Redesigning a minibinder against a bacterial DNA-binding protein

The binder covers a largely hydrophobic face of one helix in the target, a bacterial DNA-binding protein, and reaches into a neighboring patch where aromatic and leucine side chains sit among charged and polar ones. All structures and outcomes described here are computed predictions, not measurements.

The target sequence is: MTTRIKPIRIPSDVSQLPLDYPFGNRVSESLEEYAKRQGMSIGAIKKRADRGQLPILQDGPGAPREVNLYALFLQARYQAERYVTMTLA

The starting binder, 65 residues forming two helices joined by a loop, is: SNEDKDYILSLIKEKYTQKFFNLFIYAAFNMPSSSKKSKKIIKKEIKKILKEMKKEVKEVRKAFQ

Predicted starting complex, target first:
Amino acid sequence: MTTRIKPIRIPSDVSQLPLDYPFGNRVSESLEEYAKRQGMSIGAIKKRADRGQLPILQDGPGAPREVNLYALFLQARYQAERYVTMTLA
Amino acid sequence: SNEDKDYILSLIKEKYTQKFFNLFIYAAFNMPSSSKKSKKIIKKEIKKILKEMKKEVKEVRKAFQ
């Protein structure tokens, strides 16, 4: 229940983003923006963040939480590699 | 040769990694993750891609028997 996704550090320099990164130079977005994109309420997104089910960037207590788009990219790539590896095995 | 087979399989790996990646990025950005309908759509697409990949892998392995 309290297990959280460990924060994934974003690159310090935009040039370090992978060539197949699909979000341009953008590494985060607000919870509100993400909720609109997902067609979900902000409350539902906040609950997912609280449960550690959504990768979050936050610059300290009291700072606004944002969705870690870089972490979402890495998760998608990892899942893709897992499916391919299983099929080739 | 086994080296030729491995090279062709690596090309298939790259092709299907890209297809799965595109699906999972689309799902992460454009689909409500809590929806049963969205989950069913993603599962159906995964099965479709897997079927295609398995067919190509089988053809390559048969060609190099």

Every mutation is made in the binder, and each variant is built on and compared with the best so far, called the working design.

The first variant combines F21->L and F24->M in helix 1, S33->L in the loop and I46->A in helix 2. The phenylalanines cover target P22 and the helical face from F73 to Y83, the serine hydrogen-bonds to target R48, and the isoleucine rests on target Y83. The predicted effect on binding is unfavorable, and the variant is dropped. It cannot be placed reliably on the target, so there are no contacts to explain the loss.

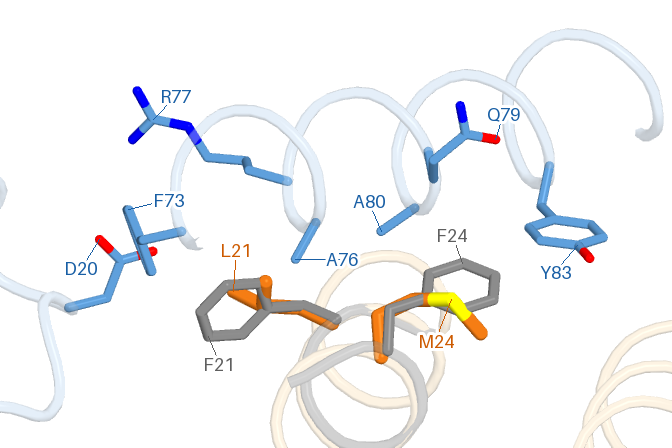
F21->L and F24->M near target F73, A76 and Y83, with old side chains gray, new ones orange and target residues blue. Throughout, dashed lines are the polar contacts of just the one model drawn; the discussion ignores those that don't recur across predictions.

F21->L alone replaces a ring touching target P22, F73, A76 and R77. In the modelled complex, this variant binds about as well as the working design, which stays unchanged. Leucine loses target P22 but keeps the rest, while binder Q18 gains a hydrogen bond to target D20 and binder I25 reaches target F73. The ring seems dispensable.

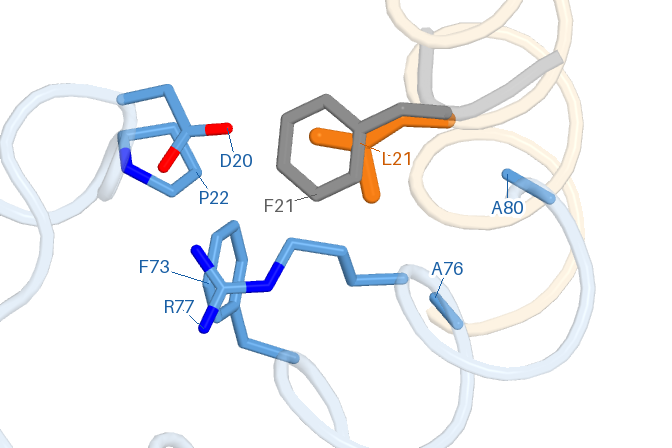
F21->L beside target P22, F73, A76 and R77.

S33->Q and L50->Q change the loop serine bonded to target R48 and a helix 2 leucine lying against target Y83. The model suggests higher affinity, and both mutations are carried forward. Binder Q33 only grazes target Q38 and R48, and binder R61 loses its bond to the target L88 backbone, but binder Q50 now meets and hydrogen-bonds to target T87. Pairing an amide with that hydroxyl plausibly helps, though the two mutations are not separated.

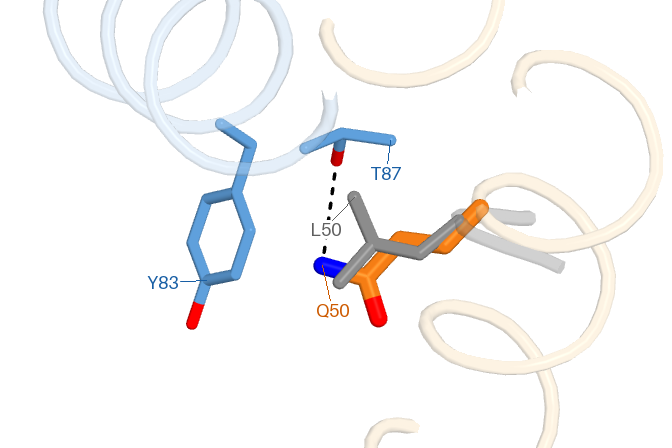
L50->Q beside target Y83 and T87.

F29->Y adds a hydroxyl to a ring near the end of helix 1, nestled among target F23, Y34, R37, L69 and L72. It is predicted to improve binding and joins the working design. Tyrosine still lies against target F23, R37 and L69, and forms hydrogen bonds to target E29 and R37. It likely suits this mixed pocket because the ring covers the greasy part while the hydroxyl engages the charged part.

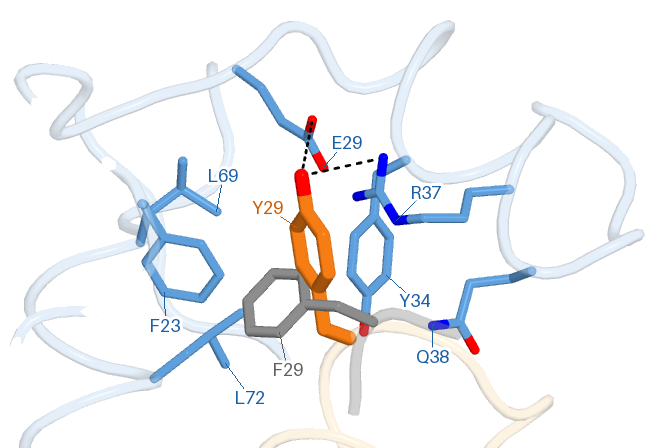
F29->Y among target F23, E29, R37 and L69.

The next variant carries A28->F, Y29->F, Q33->L and M53->F. Beforehand, the alanine's backbone bonds to target Y34 and Q38, the tyrosine fills its pocket, the glutamine skims target Q38, M40 and R48, and the methionine covers target V84, T87 and L88. This binder is predicted to underperform the working design and is set aside. Binder F28 adds contact with target Q75 and A76, but the tyrosine's side-chain hydrogen bonds vanish and binder K13 leaves target L88. Either loss could contribute.

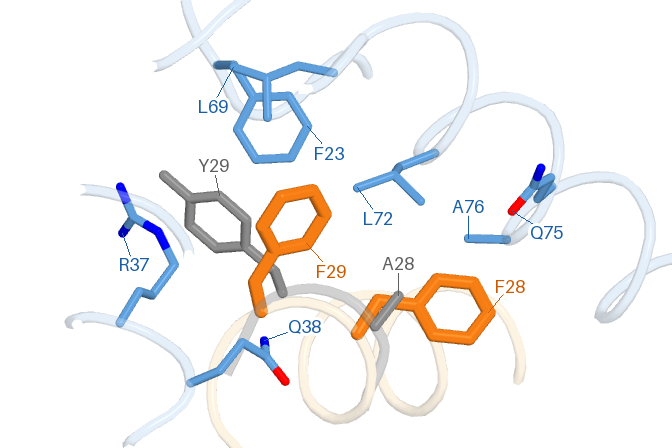
Y29->F and A28->F near target F23, R37, Q75 and A76.

Y29->A comes with I46->Q, Q50->M and V57->A, changing the pocket tyrosine and the helix 2 residues that meet target Y83, T87 and L88, respectively. When you put these into the binder, predicted affinity falls sharply, so none is kept. Binder A29 reaches only target F23, and binder M50 and A57 scarcely meet their partners. Emptying the pocket while loosening helix 2 probably outweighs a new hydrogen bond from binder Q46 to target Y83.

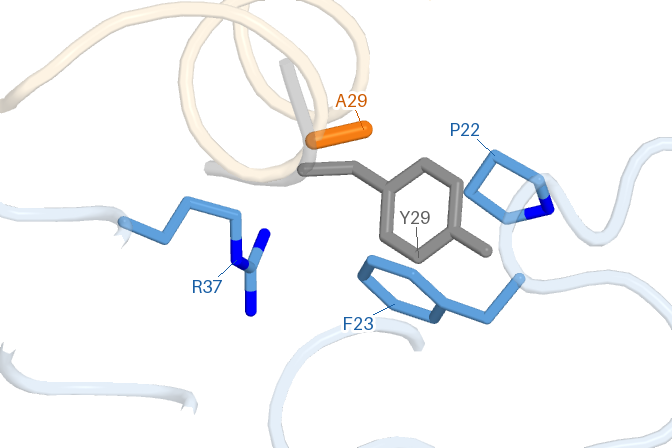
Y29->A near target P22, F23 and R37, with the old binder laid onto the new pose.

T17->Q lengthens a helix 1 residue that just brushes target A80, E81 and V84. The computed verdict on binding is neutral, and threonine stays. Glutamine settles against target E81 and V84, a reminder that extra contact need not bring a gain.

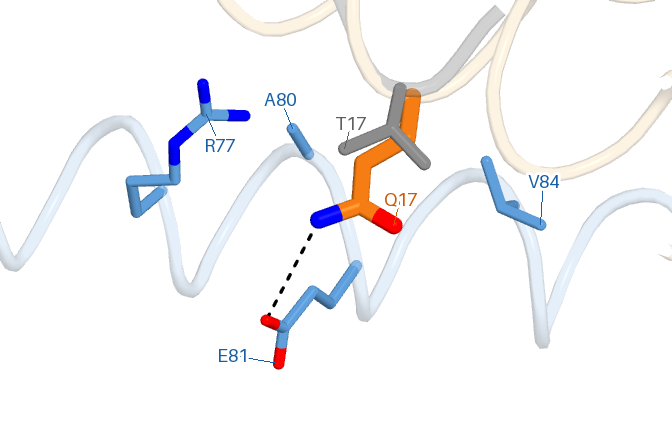
T17->Q beside target A80, E81 and V84.

K13->F, F20->L, Y29->K and M31->S alter a lysine on target V84 and L88, a phenylalanine on target A80, Y83 and V84, the pocket tyrosine, and a loop methionine whose backbone bonds to target Q38. In the modelled complex, this variant binds far less favorably, and it is discarded. Binder L20 retains only target A80. Binder K29 touches target F23 and bonds to the P22 backbone but abandons target E29, R37 and L69. Losing both rings is a likely cause, although the mutations cannot be judged individually.

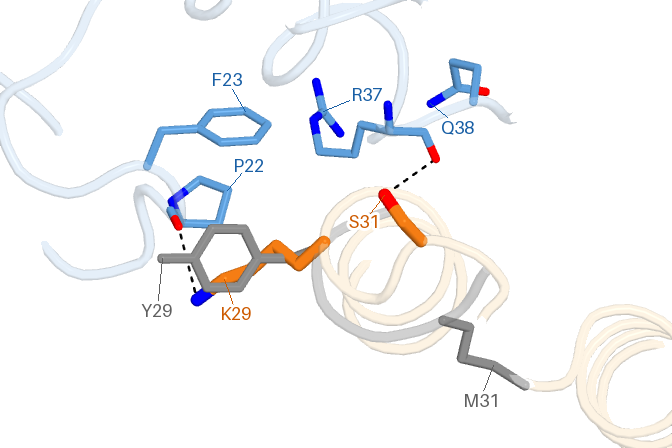
Y29->K and M31->S near target P22, F23, R37 and Q38, with the old binder laid onto the new pose.

N30->L and P32->Q change residues at the fringe of target Q38, while the accompanying I46->V and M53->T shorten those on target Y83 and on target V84, T87 and L88. The model leaves affinity about where it was, and the working design stands. Binder V46 keeps target Y83, binder T53 gives up target V84, and binder Q32 now leans on target Q38. These positions appear tolerant.

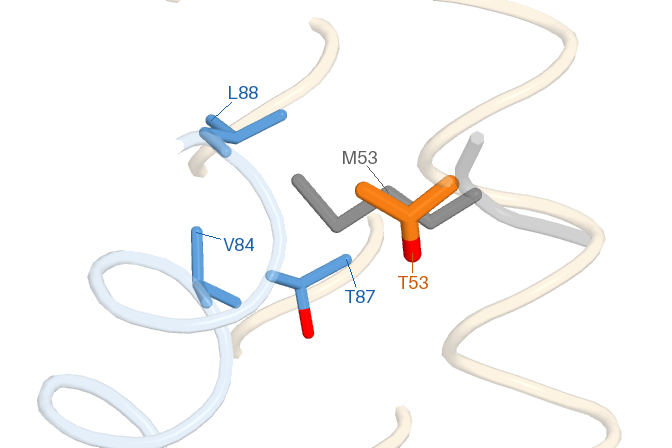
M53->T beside target V84, T87 and L88.

F24->Y adds a hydroxyl to the helix 1 ring lying across target A76, Q79, A80 and Y83. It is expected to impair binding, so phenylalanine remains. Tyrosine loses contact with target A80 and gains no hydrogen bond. Unlike the pocket around binder position 29, this surface apparently offers a hydroxyl nothing to repay the cost of shedding water.

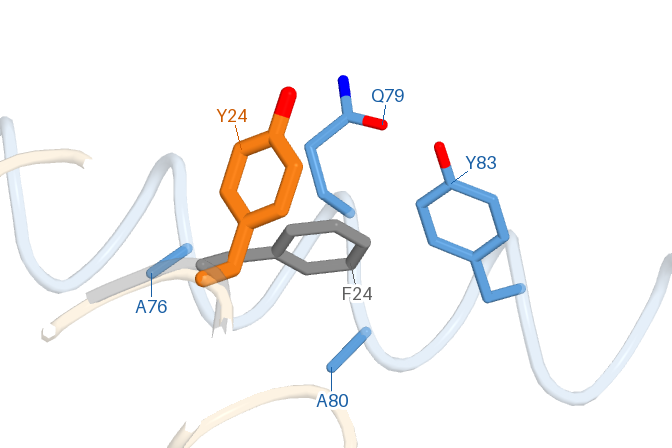
F24->Y against target A76, Q79, A80 and Y83.

A28->W, N30->Q and M31->S change residues gathered around target Q38, and M53->V trims the methionine on target V84, T87 and L88. The binder carrying all four roughly matches the working design in predicted binding and is not adopted. Tryptophan spreads over target Q75, A76 and Q79 but loses the backbone bond to target Q38, and valine falls short of target V84. Gains and losses may cancel.

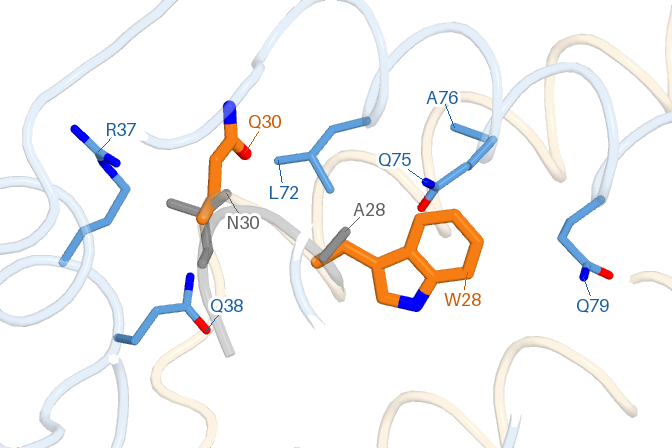
A28->W and N30->Q near target R37, Q38, Q75, A76 and Q79.

F21->L, Y29->F, M31->G and Q50->E replace the ring by target P22 and F73, the pocket tyrosine, and the residues bonded to target Q38 and T87. When you make these mutations together, computed affinity falls, and they are left behind. The side-chain hydrogen bonds to target E29, R37 and T87 disappear, as does the loop's backbone bond to target Q38. Since F21->L was neutral alone, these polar losses are the likelier explanation.

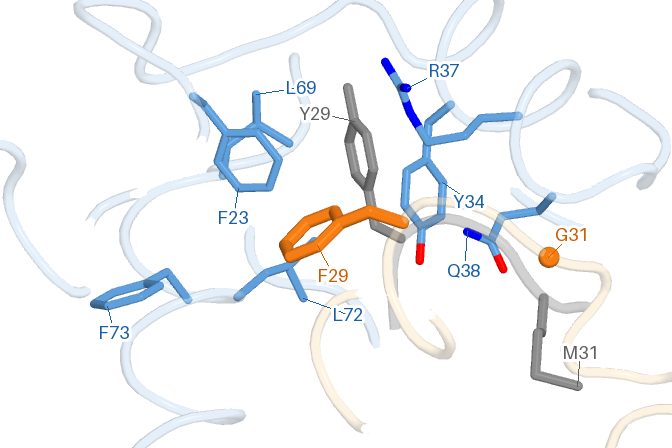
Y29->F and M31->G near target F23, R37, Q38 and L69.

Y29->V puts a small branched side chain in place of the tyrosine touching target F23, E29, R37 and L69. The prediction for binding is unfavorable, and tyrosine is retained. Valine still touches target F23 and R37, but it seems too short to reach target L69, and its side chain cannot form hydrogen bonds.

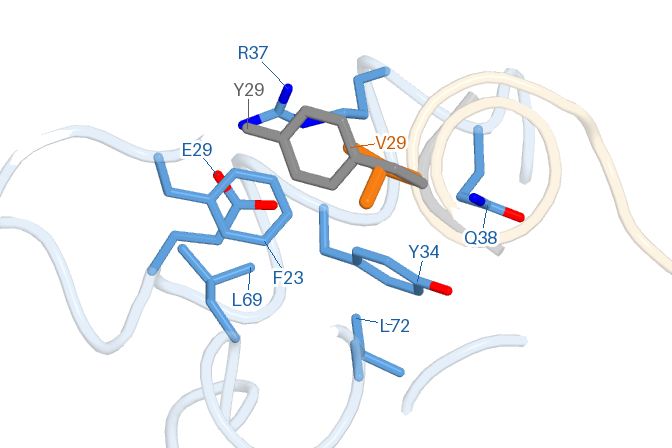
Y29->V among target F23, E29, R37 and L69.

Q50->N shortens by one carbon the helix 2 amide bonded to target T87. The modelled variant binds less favorably, so glutamine stays. Asparagine keeps both the packing and the hydrogen bond, so the contacts do not explain the difference.

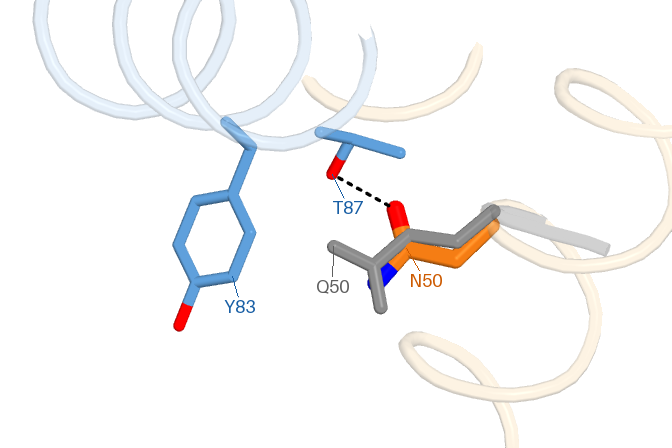
Q50->N beside target Y83 and T87.

Another variant joins T17->Q, F21->L, A28->K and Q33->H. The threonine sits loosely by target A80, E81 and V84, the phenylalanine covers target P22, F73, A76 and R77, the alanine's backbone bonds to target Y34 and Q38, and the glutamine grazes target Q38, M40 and R48. The model suggests higher affinity, and all four enter the working design. Binder Q17 bonds to the target E81 backbone, binder L21 reaches target D20, and binder K28 lies along target Q75 and A76. Binder H33 rests on target M40 and R48, with a backbone bond to target Q38. The first two mutations were neutral alone, so the gain may come from the other two or from the combination.

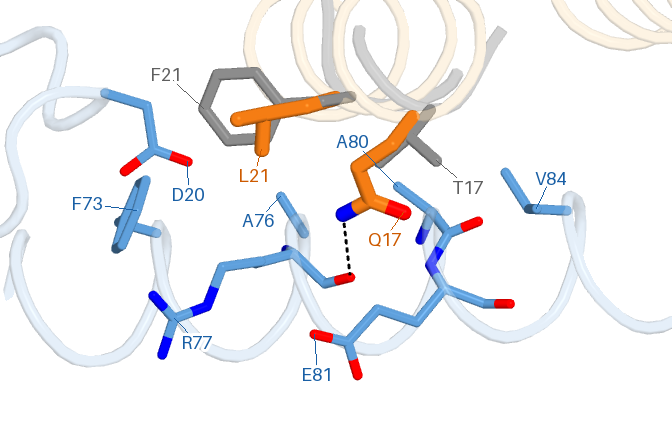
F21->L and T17->Q near target D20, F73, R77, A80 and E81.

F20->L and I25->Q change the helix 1 ring on target A80, Y83 and V84 and the isoleucine on target P22, F23, F73 and A76. The pair is predicted to weaken binding and is not kept. Leucine again holds only target A80, and glutamine loses target F73 and A76. Both probably thin the hydrophobic center of the interface.

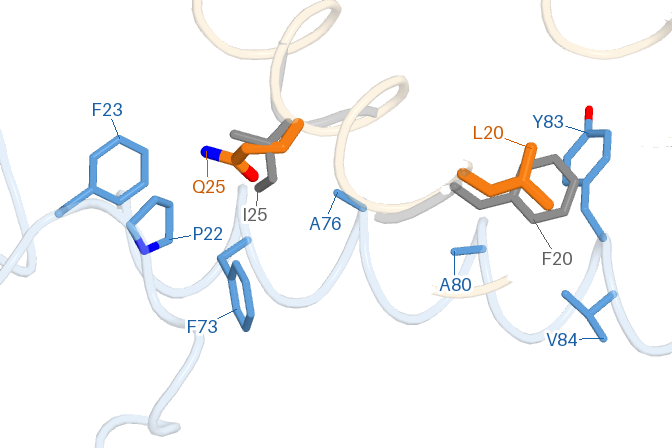
I25->Q and F20->L near target P22, F23, F73, A80 and Y83.

The best design overall carries T17->Q, F21->L, A28->K, F29->Y, S33->H and L50->Q. Its interface is modelled with confidence, and it is predicted to bind far better than the start.

Its sequence is: SNEDKDYILSLIKEKYQQKFLNLFIYAKYNMPHSSKKSKKIIKKEIKKIQKEMKKEVKEVRKAFQ

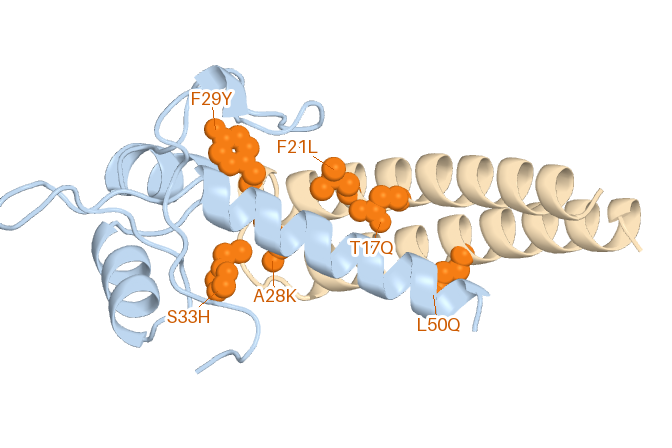
The final complex, with the target pale blue, the binder pale orange and side chains that differ from the start as orange spheres.

Against this target, the predictions favor a hydrophobic face on binder helix 1, with phenylalanine at 20 and 24, isoleucine at 25, and leucine or phenylalanine at 21. They favor tyrosine at binder 29, where a ring can cover target F23 and L69 while a hydroxyl bonds to target E29 and R37, and glutamine at binder 50, facing target T87. Binder Q17, K28 and H33 are supported only as part of a group, while binder positions 46 and 53 seem to accept somewhat smaller side chains. The predictions argue against replacing the binder's tyrosine at 29, adding a hydroxyl at 24 or shortening the amide at 50 and, on evidence from combined mutations only, against shrinking 20 or making 25 polar.